# Shaping a minibinder against the Salinivibrio UPF0149 protein WN56_05530

A methionine, with its flexible, sulfur-containing side chain, sat among the helical residues of the site on the target, the UPF0149 protein WN56_05530 from Salinivibrio. The site also included a loop running through glycine, serine, aspartate and leucine.

Target sequence: MTDTRLPAYATTADTLRADSLAVTPAEMHGLIAGMLSGGLELEDGSWLTMLYDYTHQGMGWPTESKTLALQSYHQLKAQLTGSDLDLDIYVPDDEQSGVVARAEALVEWINAFLAGVGLIGTKGRTLSKDVTEALGDLKDVAQLGVDEDGDMQEQAELLEQVVEHVRVCSMVVHAELGARPDRDDTPKTLH

Starting minibinder, 75 residues: SRARAIIRVAAELVREARSEEAREFFERMLRIARLLYRKGKTRAVEQYARYFIELNPKFISYEEFERRAEEAERR

Co-folded model of the target and the binder:
Amino acid sequence: MTDTRLPAYATTADTLRADSLAVTPAEMHGLIAGMLSGGLELEDGSWLTMLYDYTHQGMGWPTESKTLALQSYHQLKAQLTGSDLDLDIYVPDDEQSGVVARAEALVEWINAFLAGVGLIGTKGRTLSKDVTEALGDLKDVAQLGVDEDGDMQEQAELLEQVVEHVRVCSMVVHAELGARPDRDDTPKTLH
Amino acid sequence: SRARAIIRVAAELVREARSEEAREFFERMLRIARLLYRKGKTRAVEQYARYFIELNPKFISYEEFERRAEEAERR
Repeated sequence: MTDTRLPAYATTADTLRADSLAVTPAEMHGLIAGMLSGGLELEDGSWLTMLYDYTHQGMGWPTESKTLALQSYHQLKAQLTGSDLDLDIYVPDDEQSGVVARAEALVEWINAFLAGVGLIGTKGRTLSKDVTEALGDLKDVAQLGVDEDGDMQEQAELLEQVVEHVRVCSMVVHAELGARPDRDDTPKTLH
Repeated sequence: SRARAIIRVAAELVREARSEEAREFFERMLRIARLLYRKGKTRAVEQYARYFIELNPKFISYEEFERRAEEAERR
């Protein structure tokens, strides 16, 4: 059974390593989020082949790690197609792993997200200014580092603001490029 | 509906803007709010508006925006 709740980050990292996969949980989760946000059709199973190609030279993942990828896919699909700004960014807990580890995982997540969008491609569509800016912001965040000589509490607070910005940018990309079920309540004009 | 009221107030703020900077700020907020609404993310519309306004509150405080949204919702 696929559960939408993922394990603690370290547990997933241990499973991926034990299965000899070179990806981190942030990279796995970010890549799937990027594919969905870039327009992967909701019933299209080809994301697994793309995951295998990108991470494992086309070879399938062992069962335990494949289960984690499926859980990530179902969690992300539910969050991205839902009505809230609640996209989960799968990175280590600051309290347990520290600000540096969390920031490094955030960079990994972003780079994998951008790769996932790229794997799907725009299909010839012209990107809006808002999506172009969101993608640009994501690239800029991926180049930032933590000032290890600074106040760690202040760095942790700044990082949480950055994580929120990444969440918003990613969901804007999905809102524009992502596939969604048909709905008849989309406004054409507002009063 | 709260989301529709928020979009209406954002459109009003675009029309009321007195500078190009303010106009661009509110136009971006309006476009993304409409996109979120069109994609069925109705609760996200208010969450986004708060986030966006609080990034640069010199154009309007969220308190004032919220008051206008409440008035628009009740019309």

All structures here were predicted, and every verdict on binding was computed from their interfaces rather than measured. In each round a script mutated the parent, the best design so far, and only a variant that outranked it took its place. The model could not place the starting design on the target with confidence.

## Round 1: R38G

R38G, in binder helix 2, was predicted to be deleterious. Neither design had a reliable placement, so contacts could not explain the result, although glycine may have loosened the helix. The starting design remained the parent.

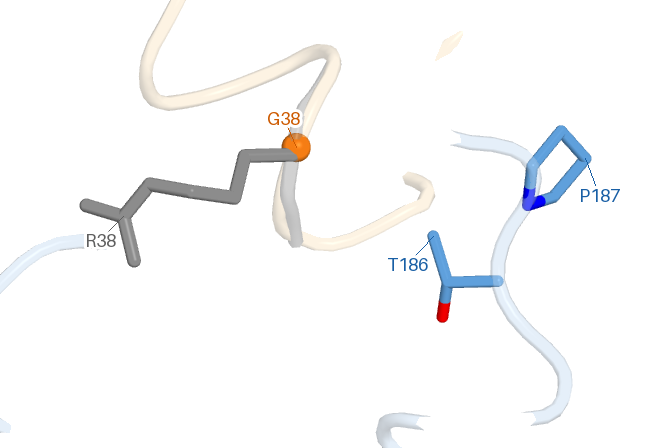
R38G is shown with target T186 and P187, with the old side chain gray, the new one orange and target residues blue. Here and below, any dashes link polar atoms that lie close in one sampled model; the text counts only contacts that most of the models share.

## Round 2: L36F

With L36F, also in helix 2, predicted binding was far stronger. The binder now adopted a well-defined pose, with F36 against target L85, M171, V172 and A175. A flat aromatic ring probably covered this nonpolar patch more fully than leucine could. This variant became the parent.

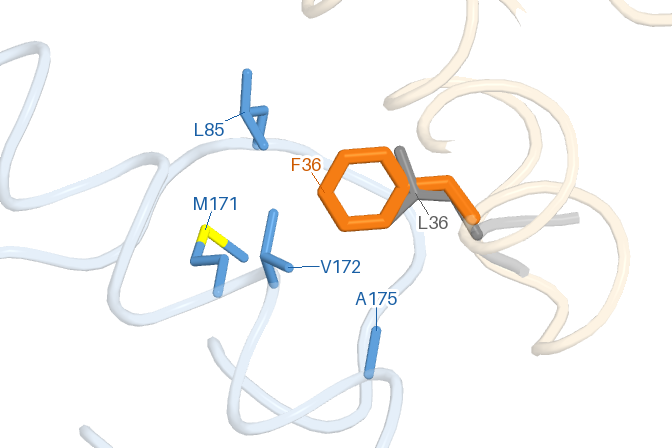
L36F is shown with target L85, M171, V172 and A175.

## Round 3: F36N and A44T

Together, F36N and A44T were predicted to be severely damaging, and the pose became uncertain. In the parent, F36 covered the nonpolar patch, while A44 in helix 3 touched target D84 and L85 and shared a backbone hydrogen bond with target S83. Polar asparagine may have suited the patch poorly, or branched threonine may have crowded the target loop. Neither was kept.

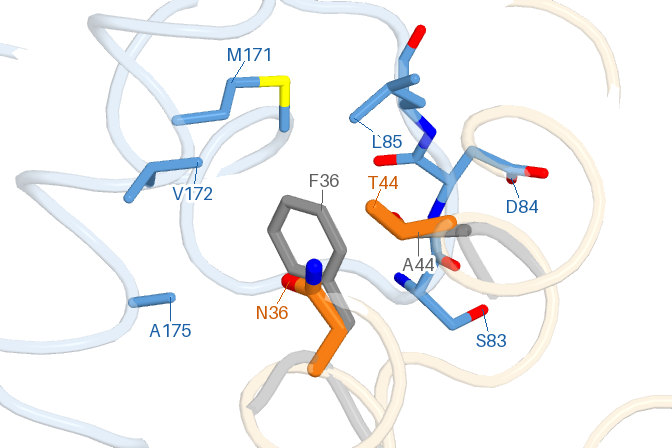
F36N and A44T are laid onto the parent's pose, with target S83, D84, L85, M171, V172 and A175.

## Round 4: K39M

K39M made the design less likely to bind, by the model. The helix 2 lysine had rested against target A175, and methionine kept that contact while also reaching target R180. Elsewhere, binder R31 lost its packing against target D130, as did binder I32 against target V172. Those losses may have outweighed the added contact, and the parent stood.

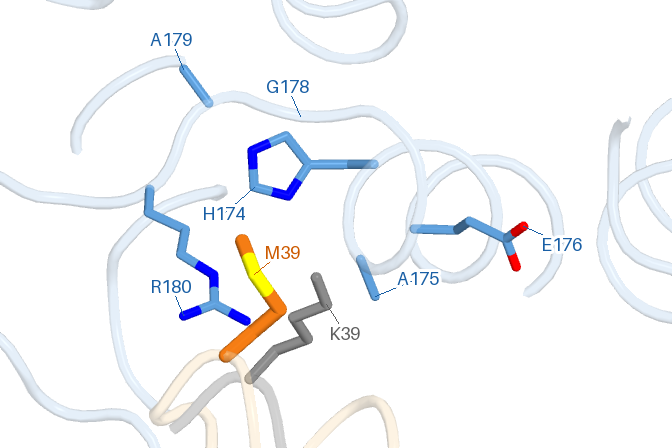
K39M is shown with target H174, A175, E176, G178, A179 and R180.

## Round 5: R31Q and R43E

Combining R31Q with R43E gave far weaker predicted binding, with no dependable pose. Binder R31, in helix 2, had formed a salt bridge with target D130, despite lying near target K129. Binder R43, in helix 3, had paired with target D84 and hydrogen-bonded to target S83. Removing both positive charges and putting an acid near D84 plausibly spoiled the charge match, though neither mutation could be blamed individually. Both arginines stayed.

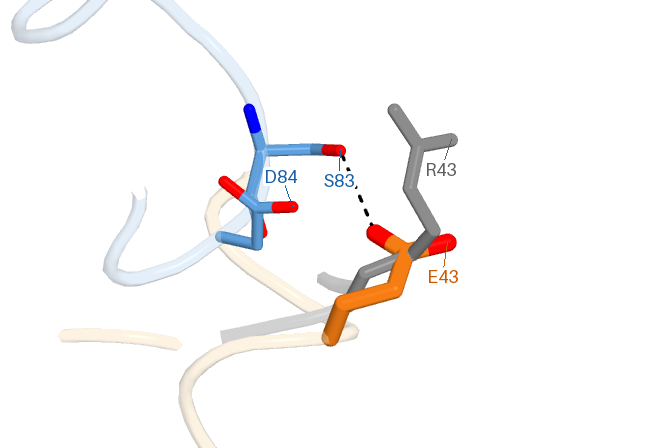
R43E is shown with target S83 and D84.

## Round 6: F36L and Y51F

The pair F36L and Y51F was predicted to be strongly deleterious, and the model no longer settled on a placement. Restoring leucine undid round 2, which could account for the drop by itself. Binder Y51, in helix 3, had lain against target E164, H165 and V168 and hydrogen-bonded to H165. Phenylalanine lacks the hydroxyl for such a bond, but that cost could not be separated out. The parent was unchanged.

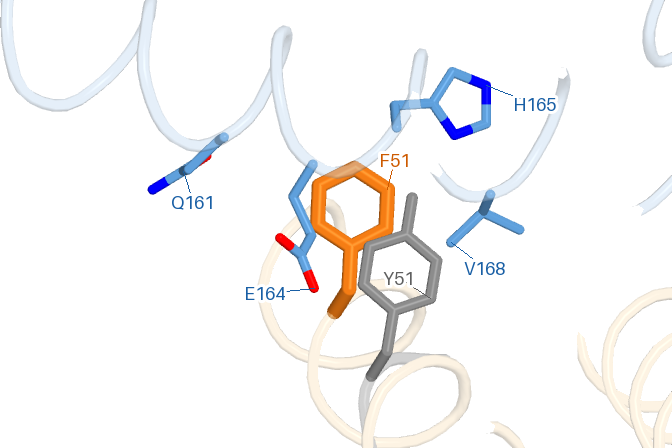
Y51F is shown with target Q161, E164, H165 and V168.

## Round 7: K41T and Q47K

K41T with Q47K left the design far less likely to bind, by the model, and its position was unresolved. From the loop between binder helices 2 and 3, K41 had hydrogen-bonded to the backbone of target L80 and G82. Binder Q47, in helix 3, had bonded to target D84 and the backbone of L85. Threonine was probably too short to replace lysine, and a lysine side chain cannot accept hydrogen bonds as glutamine can. Either could have mattered, and both were dropped.

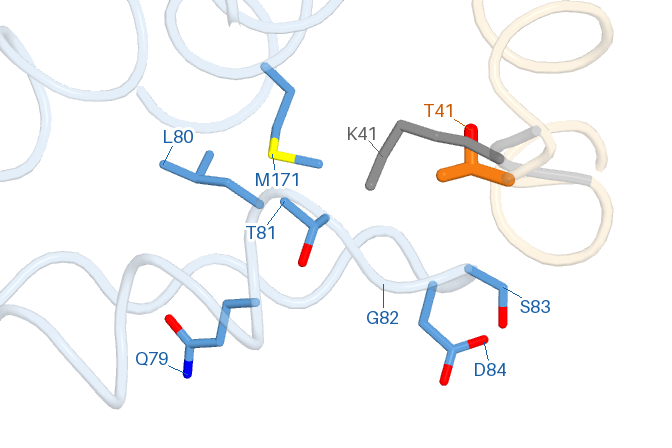
K41T is shown with target Q79, L80, T81, G82, S83, D84 and M171.

## Round 8: Y48W

After Y48W in helix 3, predicted binding was weaker. Both rings leaned on target V168, so the contacts offered no clear explanation. The larger ring found no new partner, and tyrosine was retained.

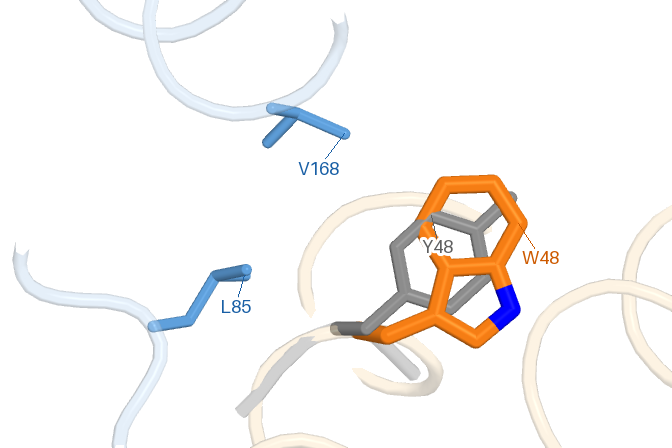
Y48W is shown with target L85 and V168.

## Round 9: F36E

F36E was predicted to be highly damaging, leaving no trustworthy pose. It removed the ring from target L85, M171, V172 and A175 and offered a carboxylate instead. Stripping water from a charge without supplying a polar partner is costly, which probably added to the loss of packing. F36 stayed.

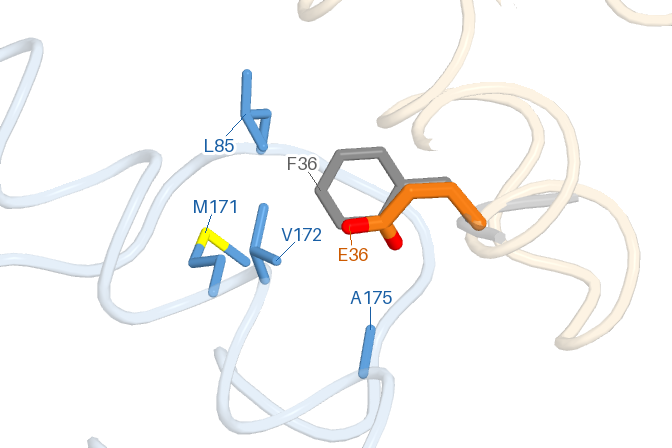
F36E is laid onto the parent's pose, with target L85, M171, V172 and A175.

## Round 10: I7W

The I7W variant was less likely to bind, by the model, and was set aside. I7, in binder helix 1, had made no consistent contact with the target. Tryptophan reached P187 and L190 near the target's C-terminus, while binder R31 lost its packing against target D130. Chain ends are often mobile, so touching this one may have offered little in return.

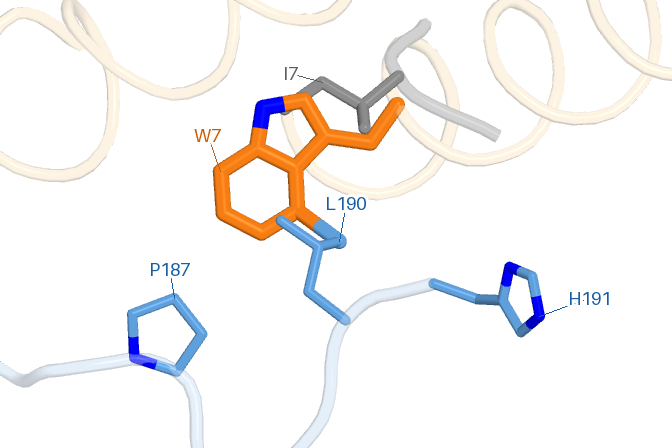
I7W is shown with target P187, L190 and H191.

## Round 11: K41R

K41R was predicted to be strongly deleterious, although it preserved the charge. Arginine kept the hydrogen bond to the backbone of target L80 and added one to target H174, but gave up the bond to G82 and the contact with S83. Binder I32 also parted from target V172. Lysine's compact amine seemed to fit this target loop better than a broad guanidinium group, and lysine was kept.

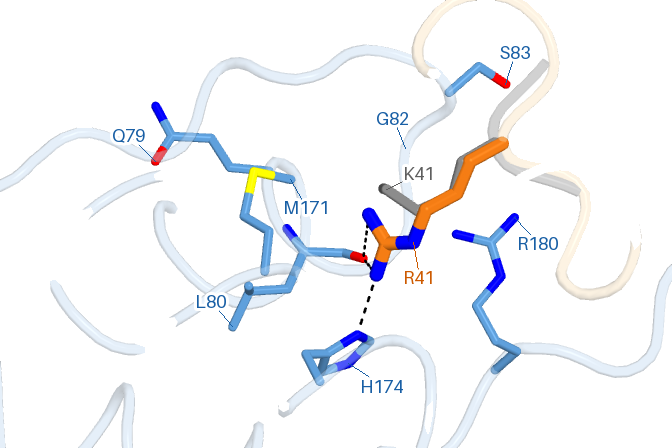
K41R is shown with target Q79, L80, G82, S83, M171, H174 and R180.

## Round 12: R28F and K41A

With R28F and K41A, predicted binding was far weaker and the docking became unreliable. Binder R28, in helix 2, had formed salt bridges with target E133 and D137, which phenylalanine could not supply. Alanine likewise could not reproduce the bonds from K41 to the target loop. The share of each loss was unknown, and the parent was retained.

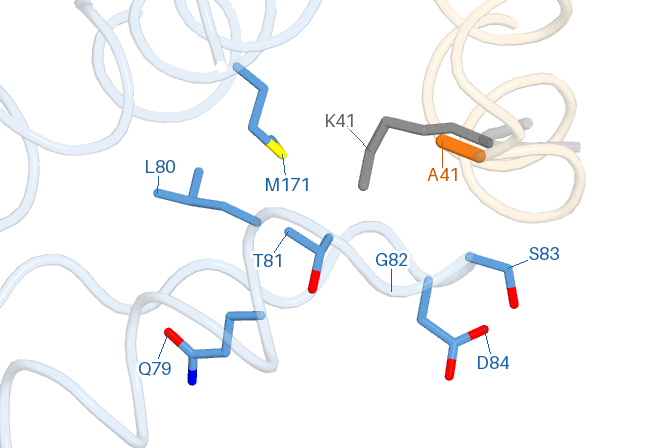
K41A is shown with target Q79, L80, T81, G82, S83, D84 and M171.

## Round 13: K39A

K39A was predicted to be beneficial. Alanine still touched target A175, and binder K41 now met A175 too, while losing its bond to target G82. Given the result with methionine, a short, helix-favoring side chain may have suited this spot better than a long one. The variant, carrying L36F and K39A, became the parent.

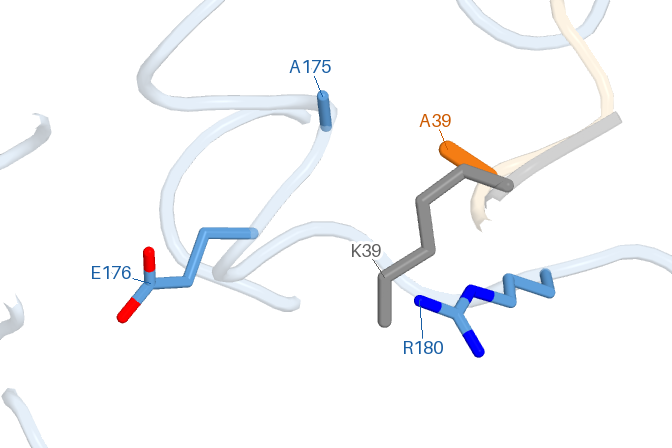
K39A is shown with target A175, E176 and R180.

## Round 14: F36Q

F36Q made the new parent far less likely to bind, by the model, and no convincing pose emerged. Glutamine is uncharged, so charge alone seemed insufficient to explain the losses at this position. Its polar amide was probably a poor substitute for a ring on the patch around target M171. The mutation was discarded.

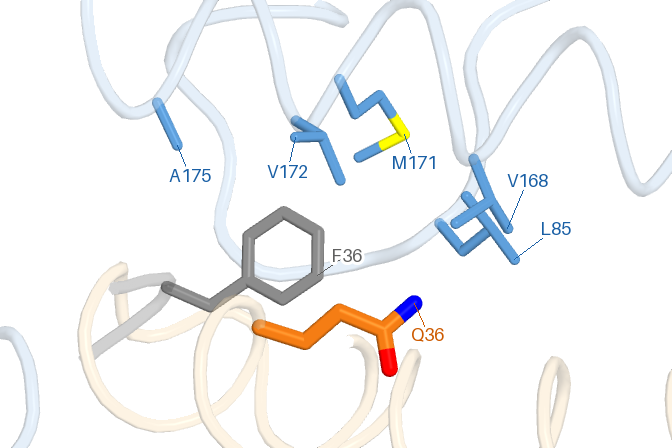
F36Q is shown with target L85, V168, M171, V172 and A175.

## Round 15: F36W

F36W was predicted to be severely damaging. Tryptophan kept target M171 and V172 and reached V168, but left L85 and A175. Binder R31 gained a salt bridge with target E133, yet binder I32 lost target D130, and target D84 lost both its contact with binder A44 and its hydrogen bond with binder Q47. The bulkier ring apparently shifted the interface, suggesting that shape mattered alongside hydrophobicity. Phenylalanine remained.

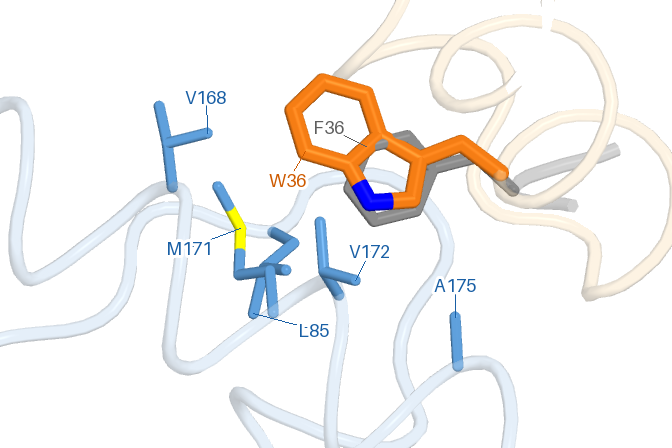
F36W is shown with target L85, V168, M171, V172 and A175.

## Round 16: R38E and A44G

R38E and A44G together were predicted to be advantageous, and both were carried forward. Binder R38 had only grazed target R180, whereas E38 hydrogen-bonded to it through the binder backbone. G44 gave up alanine's contacts with target D84 and L85 but kept the backbone bond to S83. Binder K41 gained bonds to the backbone of target Q79, G82 and D84 while leaving A175, and binder R31 lost its packing against target D130. Removing a methyl group may have let the target loop settle around K41, and glutamate may have eased repulsion from R180, but neither mutation was tested alone.

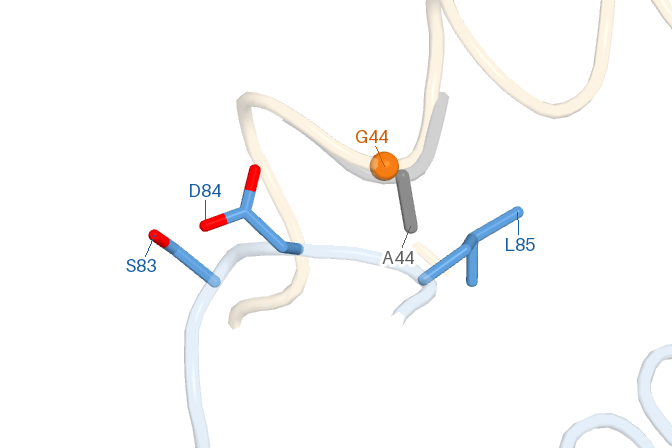
A44G is shown with target S83, D84 and L85.

## The final design and the target's preferences

The best design overall carried L36F, R38E, K39A and A44G. Its interface was modelled with confidence, and its predicted binding was far stronger than that of the start.

Final sequence: SRARAIIRVAAELVREARSEEAREFFERMLRIARLFYEAGKTRGVEQYARYFIELNPKFISYEEFERRAEEAERR

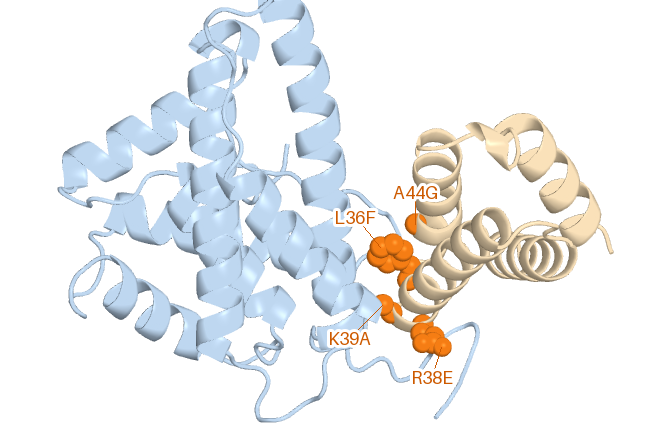
The whole final complex is shown with the target pale blue, the binder pale orange and the side chains that differ from the start as orange spheres.

The predictions most clearly favored phenylalanine at binder position 36, covering target L85, M171, V172 and A175, and lysine at 41, bonding to the target backbone between Q79 and D84. Leucine, tryptophan and the polar residues tried at 36 all fared far worse, as did arginine at 41.

Around these anchors, binder T42, R43 and G44 made backbone bonds with target S83, and binder Q47 bonded to target D84 and L85. Binder R28, R31 and R43 paired with target E133, D130 and D84, respectively. Binder Y48 and Y51 covered target V168, with Y51 also bonding to target H165. Support for those arginines, Q47 and Y51 was less direct, because they were changed only in combinations.

The predictions also favored alanine at 39 and, as a pair, glutamate at 38 with glycine at 44. They argued against added bulk in the form of tryptophan at 7 or 48, and against methionine at 39. By the model, this target preferred a snug aromatic ring on its nonpolar patch, a lysine at its loop with small residues nearby, and positive charges opposite its acids.